User: The target is the guanine nucleotide exchange factor MSS4 homolog from Hymenoptera: MSTNIIELKKDTEGKNKDKIYCSFCPSKMLNAGAARLINMDFALPYIHSKAEDKANQSETISAYWLIEDMYTFENIGVSHTVGNVKYLACADCERGPVGWHDLSTKKSYVASCRVKYE

The starting antibody Fv, numbered sequentially along each chain, is: VH: QVQLVQSGAEVKKPGASVKVSCKASGYNFDQQEINWVRQAPGQGLEWMGWILSALEETNYAQKVQGRVTMTADTSTSTAYMDLRSLRSDDTAVYYCARLQVFVKDKYIDVWGQGTTVTVSS VL: DIVMTQTPLSLSVTPGQPASISCKSSQSLLDSNGDYLLYWYLQKPGQPPQLLIYKASNRFSGVPDRFSGSGSGTDFTLKISRVEAEDVGIYYCMQGLKGSYTFGQGTKVEIK

Computed backbone of the complex, before any changes:
Amino acid sequence: MSTNIIELKKDTEGKNKDKIYCSFCPSKMLNAGAARLINMDFALPYIHSKAEDKANQSETISAYWLIEDMYTFENIGVSHTVGNVKYLACADCERGPVGWHDLSTKKSYVASCRVKYE
Amino acid sequence: QVQLVQSGAEVKKPGASVKVSCKASGYNFDQQEINWVRQAPGQGLEWMGWILSALEETNYAQKVQGRVTMTADTSTSTAYMDLRSLRSDDTAVYYCARLQVFVKDKYIDVWGQGTTVTVSS
Amino acid sequence: DIVMTQTPLSLSVTPGQPASISCKSSQSLLDSNGDYLLYWYLQKPGQPPQLLIYKASNRFSGVPDRFSGSGSGTDFTLKISRVEAEDVGIYYCMQGLKGSYTFGQGTKVEIK
Repeated sequence: MSTNIIELKKDTEGKNKDKIYCSFCPSKMLNAGAARLINMDFALPYIHSKAEDKANQSETISAYWLIEDMYTFENIGVSHTVGNVKYLACADCERGPVGWHDLSTKKSYVASCRVKYE
Repeated sequence: QVQLVQSGAEVKKPGASVKVSCKASGYNFDQQEINWVRQAPGQGLEWMGWILSALEETNYAQKVQGRVTMTADTSTSTAYMDLRSLRSDDTAVYYCARLQVFVKDKYIDVWGQGTTVTVSS
Repeated sequence: DIVMTQTPLSLSVTPGQPASISCKSSQSLLDSNGDYLLYWYLQKPGQPPQLLIYKASNRFSGVPDRFSGSGSGTDFTLKISRVEAEDVGIYYCMQGLKGSYTFGQGTKVEIK
């Protein structure tokens, strides 16, 4: 999702206007107003299925939804630890990564371009 | 269906340690907050802390901070509570209890049967 | 730490009569999703606690409809419309805000 389009997805306080869903299934991850849009660069592995051969490739994504408390999620899965982070995926369909969780700060980040809005 | 089965009763002397186990069955252990709650004879419930394996995180009640260590073995779906430097006022029934995280409605809904720990000289 | 205060601490009830238990917190229990993180438990004699009410007013699965929870902010109430013999035990409120839990002192309910 381009930077211009994502600016339309935040309210006046910088929070998500819309509910945030998995891109591949009907799972609702976050209610409206649950996350704040931030600009930061972070390399996230490409989304892949169990059969895909892209596990070690990454892209840098620059716009993330920040979640201060992981208990805010209504449906999320946590993967293996990689360095100081755990990758996040849809708990229902297991596709991801859609974001990451920082073990040091205990904050979570959902890639704005890897989710659906409603 | 989740069940929590705890280790058996323990009798300890002051200054010793006790390690209580809590084995979970029938559910995804990693995304469960395993809470420890104790109840001294004739007293109310006292929360001691929890462990959440999915985030490699623990949280301890201030009263027991420094004396308690909560661990988990995800391969056996077992949580442990190790309480050190025991005193007579640690005599209680110790419960483990689970809360499923990262879901819409979060609540402690499954409790173990309790483990009686008696600390006496 | 959030302090939870229950009143009364003991209640003796004629079978079939209503009962009401108050729980007050030292601060608002409202979370970022708009839910009040207040829970009610019953501990029957010789048993572990069991969940009755979650998020202030929602009955847990299998809990009879004679149990109801209400309240907001810092003041919460559990009501039993018609107390039965199986309702004997100690009732606890619990707060769950910020991942640290606190129980009230408990209310012992007996049949008279």

Expert: Every structure and binding outcome here is predicted rather than measured.

User: What are heavy I to V at position 34 and light Y to T at position 36 likely to do to binding?

Expert: Neither original residue holds a steady target contact. The pair is predicted to enhance binding, so this design becomes the template, the best so far and the base for further substitutions. The new residues make no steady contact either, but light N33 gains a hydrogen bond to the target's T72 backbone. The effect is probably indirect, and neither substitution can be credited alone.

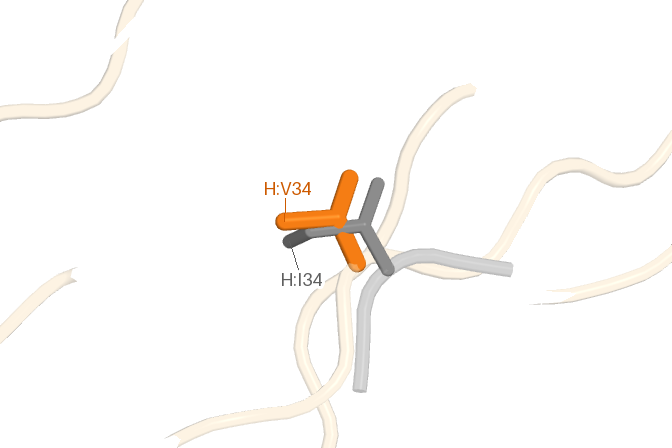
Heavy I to V at position 34, with the old side chain gray and the new orange; target residues, otherwise blue, are too distant to appear. Each close-up shows one of several predicted models, with close polar atoms joined by dashes; only those that persist from model to model count as bonds in the text.

User: Do heavy L to I at position 55 and E to T at position 57 raise, lower or preserve binding?

Expert: In CDR-H2, L55 rests against target M70, V78 and H101, while E57 forms a salt bridge with target K106. The pair lowers predicted binding. Both new residues hydrogen-bond to target K106, which apparently fails to repay the lost salt bridge and V78 contact.

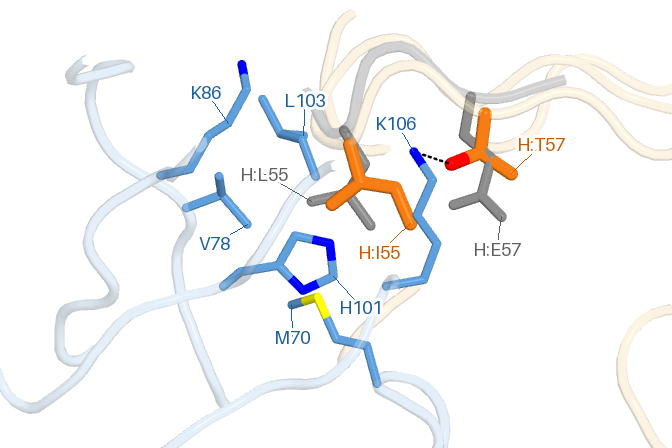
Heavy L to I at position 55 and E to T at position 57, with target M70, V78, H101 and K106.

User: Is it true that heavy L to S at position 55 leaves binding unaffected?

Expert: The template still has L55 against target M70, V78 and H101. No, predicted binding drops sharply. No reliable bound structure emerges; serine is probably too small and polar for this largely hydrophobic patch.

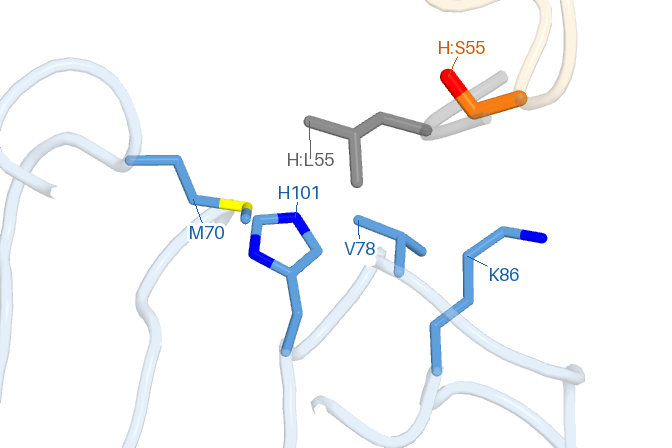
Heavy L to S at position 55, overlaid on the template's pose beside target M70, V78 and H101.

User: Would heavy E to L at position 57 be a step backward?

Expert: E57 pairs its negative charge with target K106. Yes, modelled binding worsens greatly. The complex is too uncertain to show contacts, but leucine offers lysine neither a charge nor a side-chain hydrogen bond, which may explain the loss.

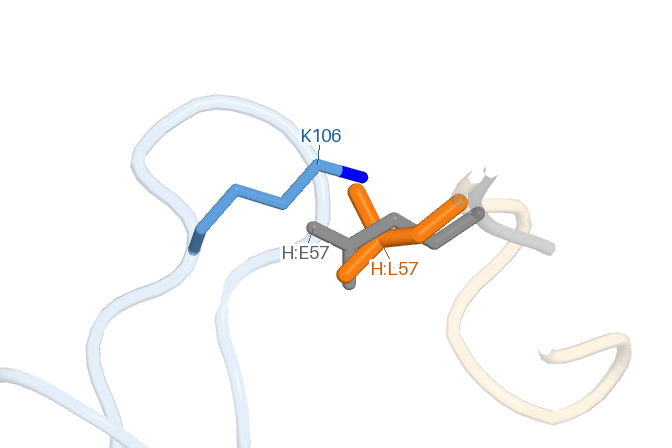
Heavy E to L at position 57, beside target K106.

User: Is binding gained or reduced with heavy E to R at position 33?

Expert: E33, in CDR-H1, lies against target Y71 and hydrogen-bonds to it. Predicted binding is much reduced. The antibody cannot be placed with confidence; a longer, oppositely charged side chain probably disrupts the fit around that tyrosine.

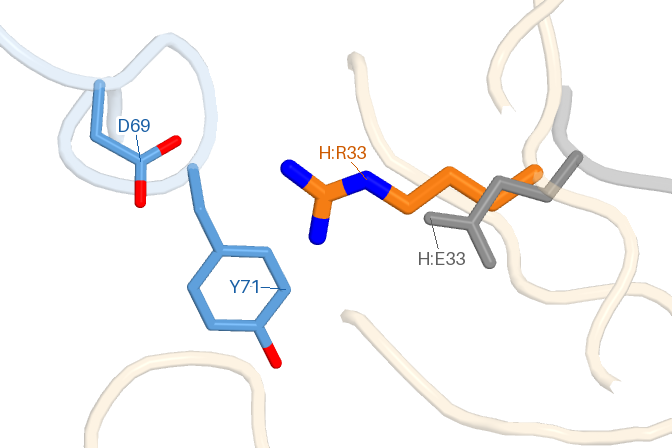
Heavy E to R at position 33, with target D69 and Y71.

User: What's heavy I to M at position 108 likely to do to binding?

Expert: I108, in CDR-H3, has no lasting target contact. The substitution is expected to enhance binding and joins the template. M108 has none either, but heavy Q31 gains a hydrogen bond to the target's I76 backbone. Flexible methionine may let the loops settle differently.

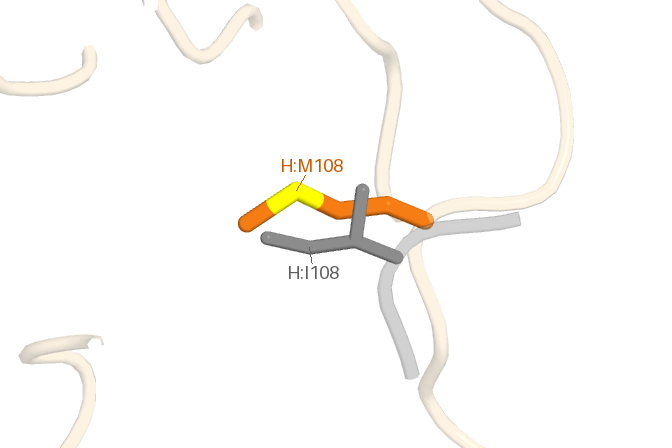
Heavy I to M at position 108, with no target residue close enough to draw.

User: Does heavy L to R at position 99 raise, lower or preserve binding?

Expert: L99, also in CDR-H3, makes no steady target contact. Arginine raises predicted binding and enters the template. It does not engage the target itself, but heavy Q31 and A54 now lean on target V78, and heavy L52 on target Y71, while Q31 loses its bond to target I76. This suggests an indirect tightening of the fit.

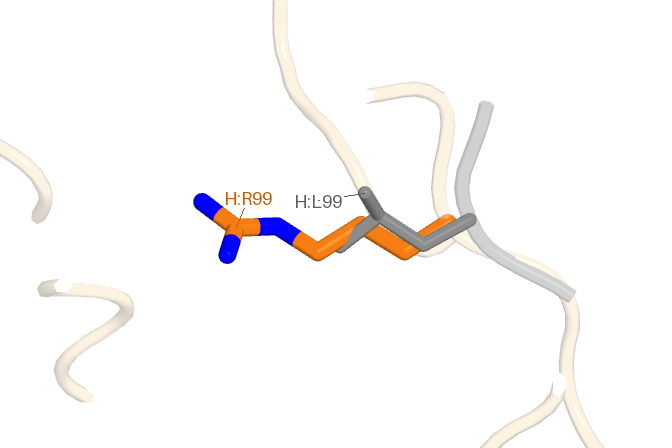
Heavy L to R at position 99, with no target residue in range.

User: Is it true that heavy V to T at position 103 and light K to Q at position 98 leave binding unaffected?

Expert: Heavy V103 grazes target F73 and E74; light K98, in CDR-L3, salt-bridges target D69 and lies against Y71. No, computed binding drops steeply. T103 skims target E74 and N75, Q98 has no stable contact, and light S32 loses its hydrogen bond to target T72. The missing salt bridge is a plausible cause, though it is not isolated here.

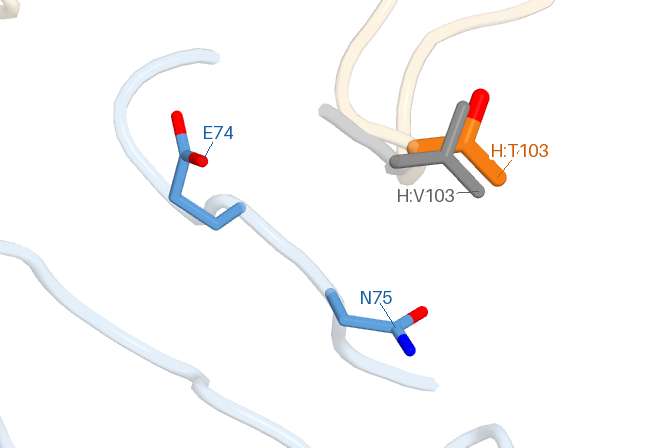
Heavy V to T at position 103, near target E74 and N75.

User: Would heavy E to S at position 57 be a step backward?

Expert: E57 still holds its salt bridge to target K106. Yes, predicted binding worsens. Serine makes no steady contact, and light K98 slips off target Y71. With leucine also faring poorly, this position seems to favor a negative charge.

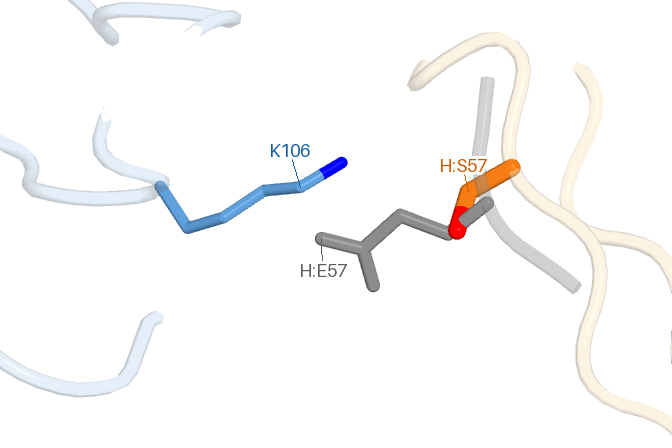
Heavy E to S at position 57, beside target K106.

User: Is binding gained or reduced with heavy Q to N at position 31 and light K to E at position 98?

Expert: Heavy Q31 touches target V78 and hydrogen-bonds to its backbone; light K98 meets target D69 and Y71. Modelled binding is greatly reduced. Heavy N31 bonds to the target's I76 and V78 backbones, but light E98 disengages and heavy E56 loses its salt bridge to target K86. Repulsion between E98 and D69 may contribute, though either substitution could matter.

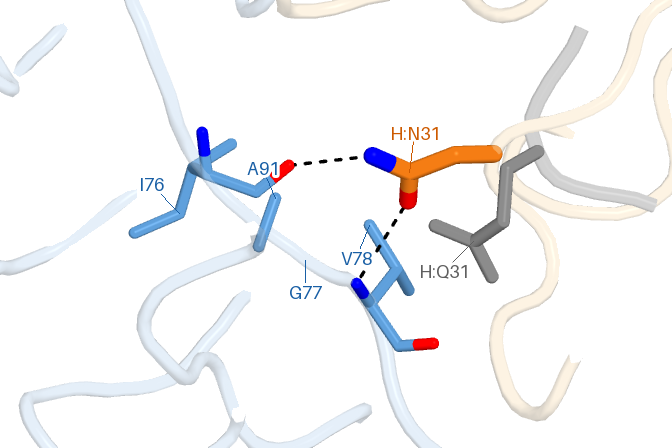
Heavy Q to N at position 31, with target I76, G77 and V78.

User: What are heavy W to V at position 50 and V to I at position 101 likely to do?

Expert: W50 brushes target Y71, and V101 sits against it. The pair is predicted to diminish binding severely. No dependable complex emerges, so contacts cannot explain it; reshaping the space around Y71 is one possibility.

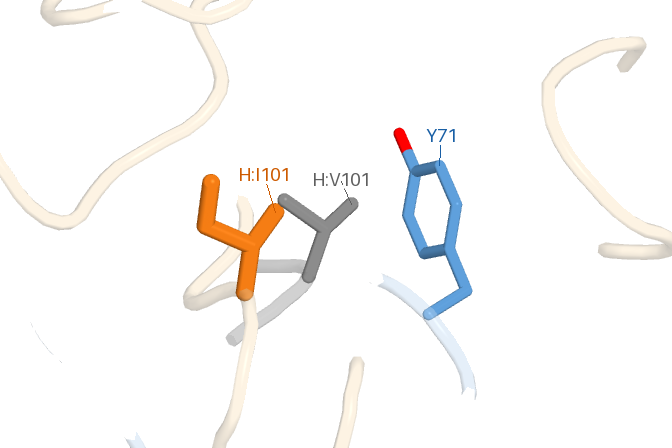
Heavy V to I at position 101, beside target Y71.

User: Does heavy F to D at position 102 raise, lower or preserve binding?

Expert: F102, in CDR-H3, nestles among target M70, Y71, I76 and V78, sharing a backbone hydrogen bond with I76. Aspartate lowers predicted binding drastically. The bound arrangement becomes uncertain, probably because burying a charge in this hydrophobic patch is costly.

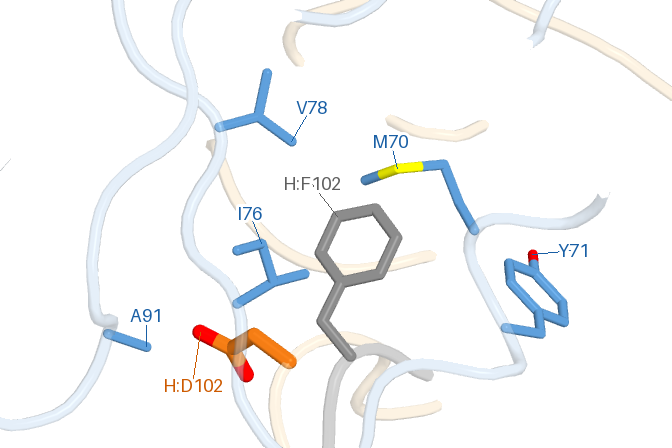
Heavy F to D at position 102, overlaid on the template's pose among target M70, Y71, I76 and V78.

User: Is it true that heavy F to I at position 102 leaves binding unaffected?

Expert: The template's F102 covers that same patch. No, expected binding drops sharply, again without a trustworthy structure. Hydrophobicity alone seems insufficient; the broad, flat ring probably matters.

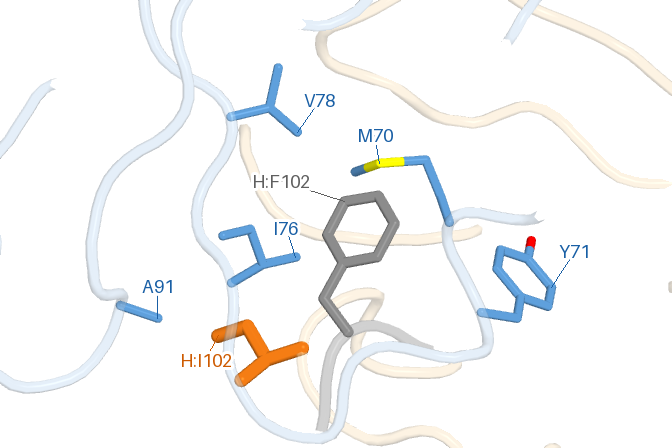
Heavy F to I at position 102, overlaid on the template's pose among target M70, Y71, I76 and V78.

User: Would heavy E to W at position 56 and K to H at position 104 be a step backward?

Expert: E56 salt-bridges target K86; K104 lies against target E74, and their backbones hydrogen-bond. Yes, predicted binding worsens greatly. W56 trades K86 for target L103, while H104 keeps its contacts and adds a hydrogen bond to E74. Bonds to target Y71 and T72 disappear elsewhere. Losing either charge could be responsible.

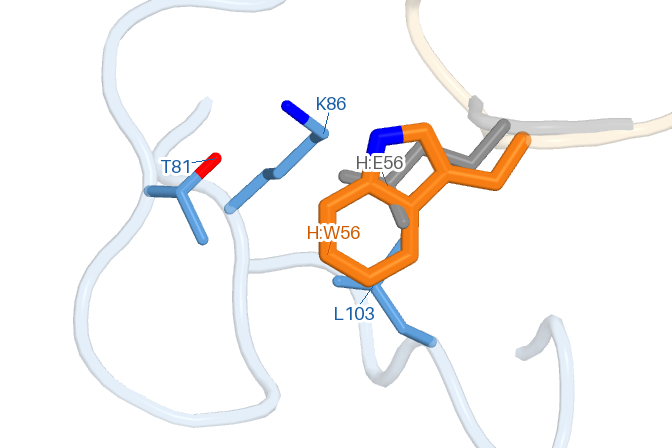
Heavy E to W at position 56, with target T81, K86 and L103.

User: Is binding gained or reduced with heavy Q to L at position 31 and light D to Y at position 35?

Expert: Heavy Q31 bonds to the target's V78 backbone; light D35 sits near the like-charged target E74. Computed binding is much reduced. Y35 touches and hydrogen-bonds to E74, but L31 only grazes V78, and heavy E56 loses target K86. The heavy-chain losses seem to outweigh any relief from repulsion.

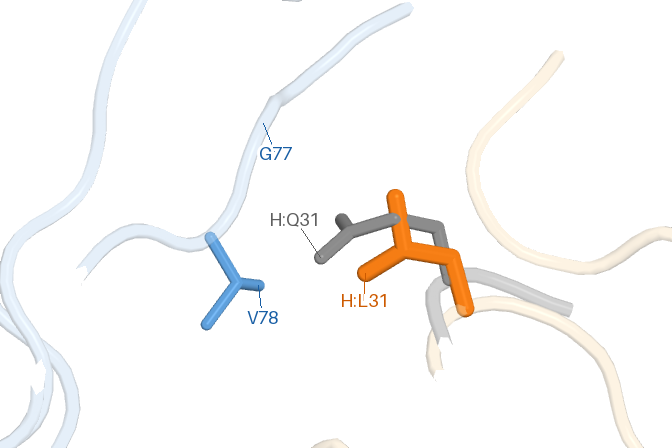
Heavy Q to L at position 31, near target G77 and V78.

User: What's heavy K to N at position 106 likely to do to binding?

Expert: Heavy K106 lies along target Y71 and hydrogen-bonds to the Y71 and F73 backbones. The substitution is predicted to diminish binding. Asparagine keeps none of these contacts, probably because it is too short.

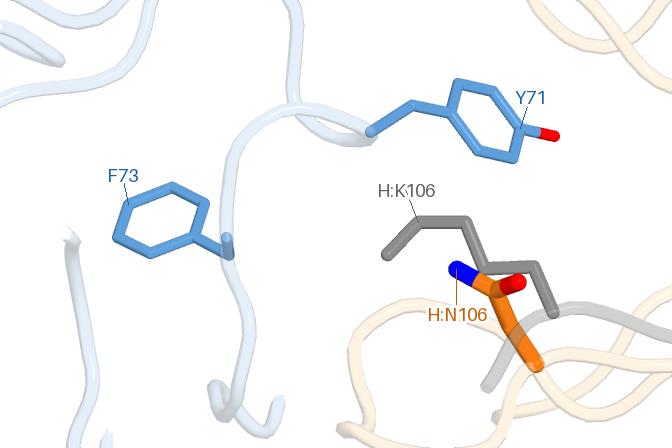
Heavy K to N at position 106, with target Y71 and F73.

User: Does heavy K to N at position 104 raise, lower or preserve binding?

Expert: K104 meets target E74 through packing and a backbone hydrogen bond. Asparagine lowers predicted binding sharply. Both interactions survive, so local contacts do not explain it, although light S32 loses target T72 and light K98 leaves Y71. A positive charge near E74 may matter, which also fits the histidine design.

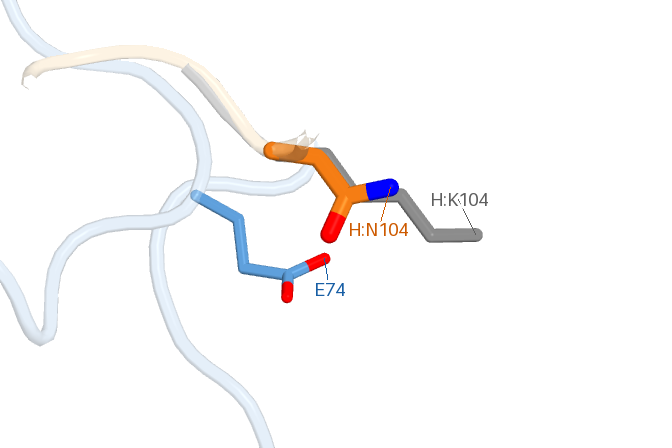
Heavy K to N at position 104, beside target E74.

User: Which design is best overall, and what does this target want?

Expert: The best carries heavy I to V at position 34, L to R at position 99 and I to M at position 108, plus light Y to T at position 36. It is predicted to bind far better than the start: VH: QVQLVQSGAEVKKPGASVKVSCKASGYNFDQQEVNWVRQAPGQGLEWMGWILSALEETNYAQKVQGRVTMTADTSTSTAYMDLRSLRSDDTAVYYCARRQVFVKDKYMDVWGQGTTVTVSS VL: DIVMTQTPLSLSVTPGQPASISCKSSQSLLDSNGDTLLYWYLQKPGQPPQLLIYKASNRFSGVPDRFSGSGSGTDFTLKISRVEAEDVGIYYCMQGLKGSYTFGQGTKVEIK

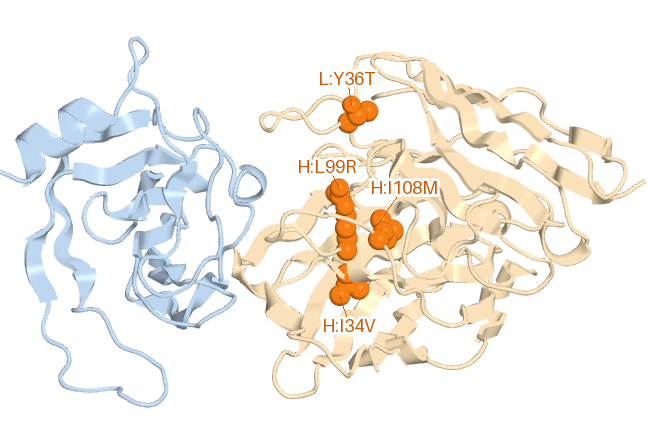
The final complex, with the target pale blue, the binder pale orange and side chains that differ from the start as orange spheres.

The predictions favor an aromatic ring at heavy 102 and leucine at heavy 55 over target M70 and V78, with heavy E33, L52, V101 and K106 surrounding target Y71 and heavy Q31 bonding to the V78 backbone. Around that core they favor complementary charges: heavy E56 and E57 for target K86 and K106, light K98 for target D69, and probably heavy K104 near target E74.

They disfavor small polar residues on the hydrophobic patch, removing or reversing those charges, and shortening heavy K106. The predicted gains come from positions without steady target contact, which may help support the binding loops.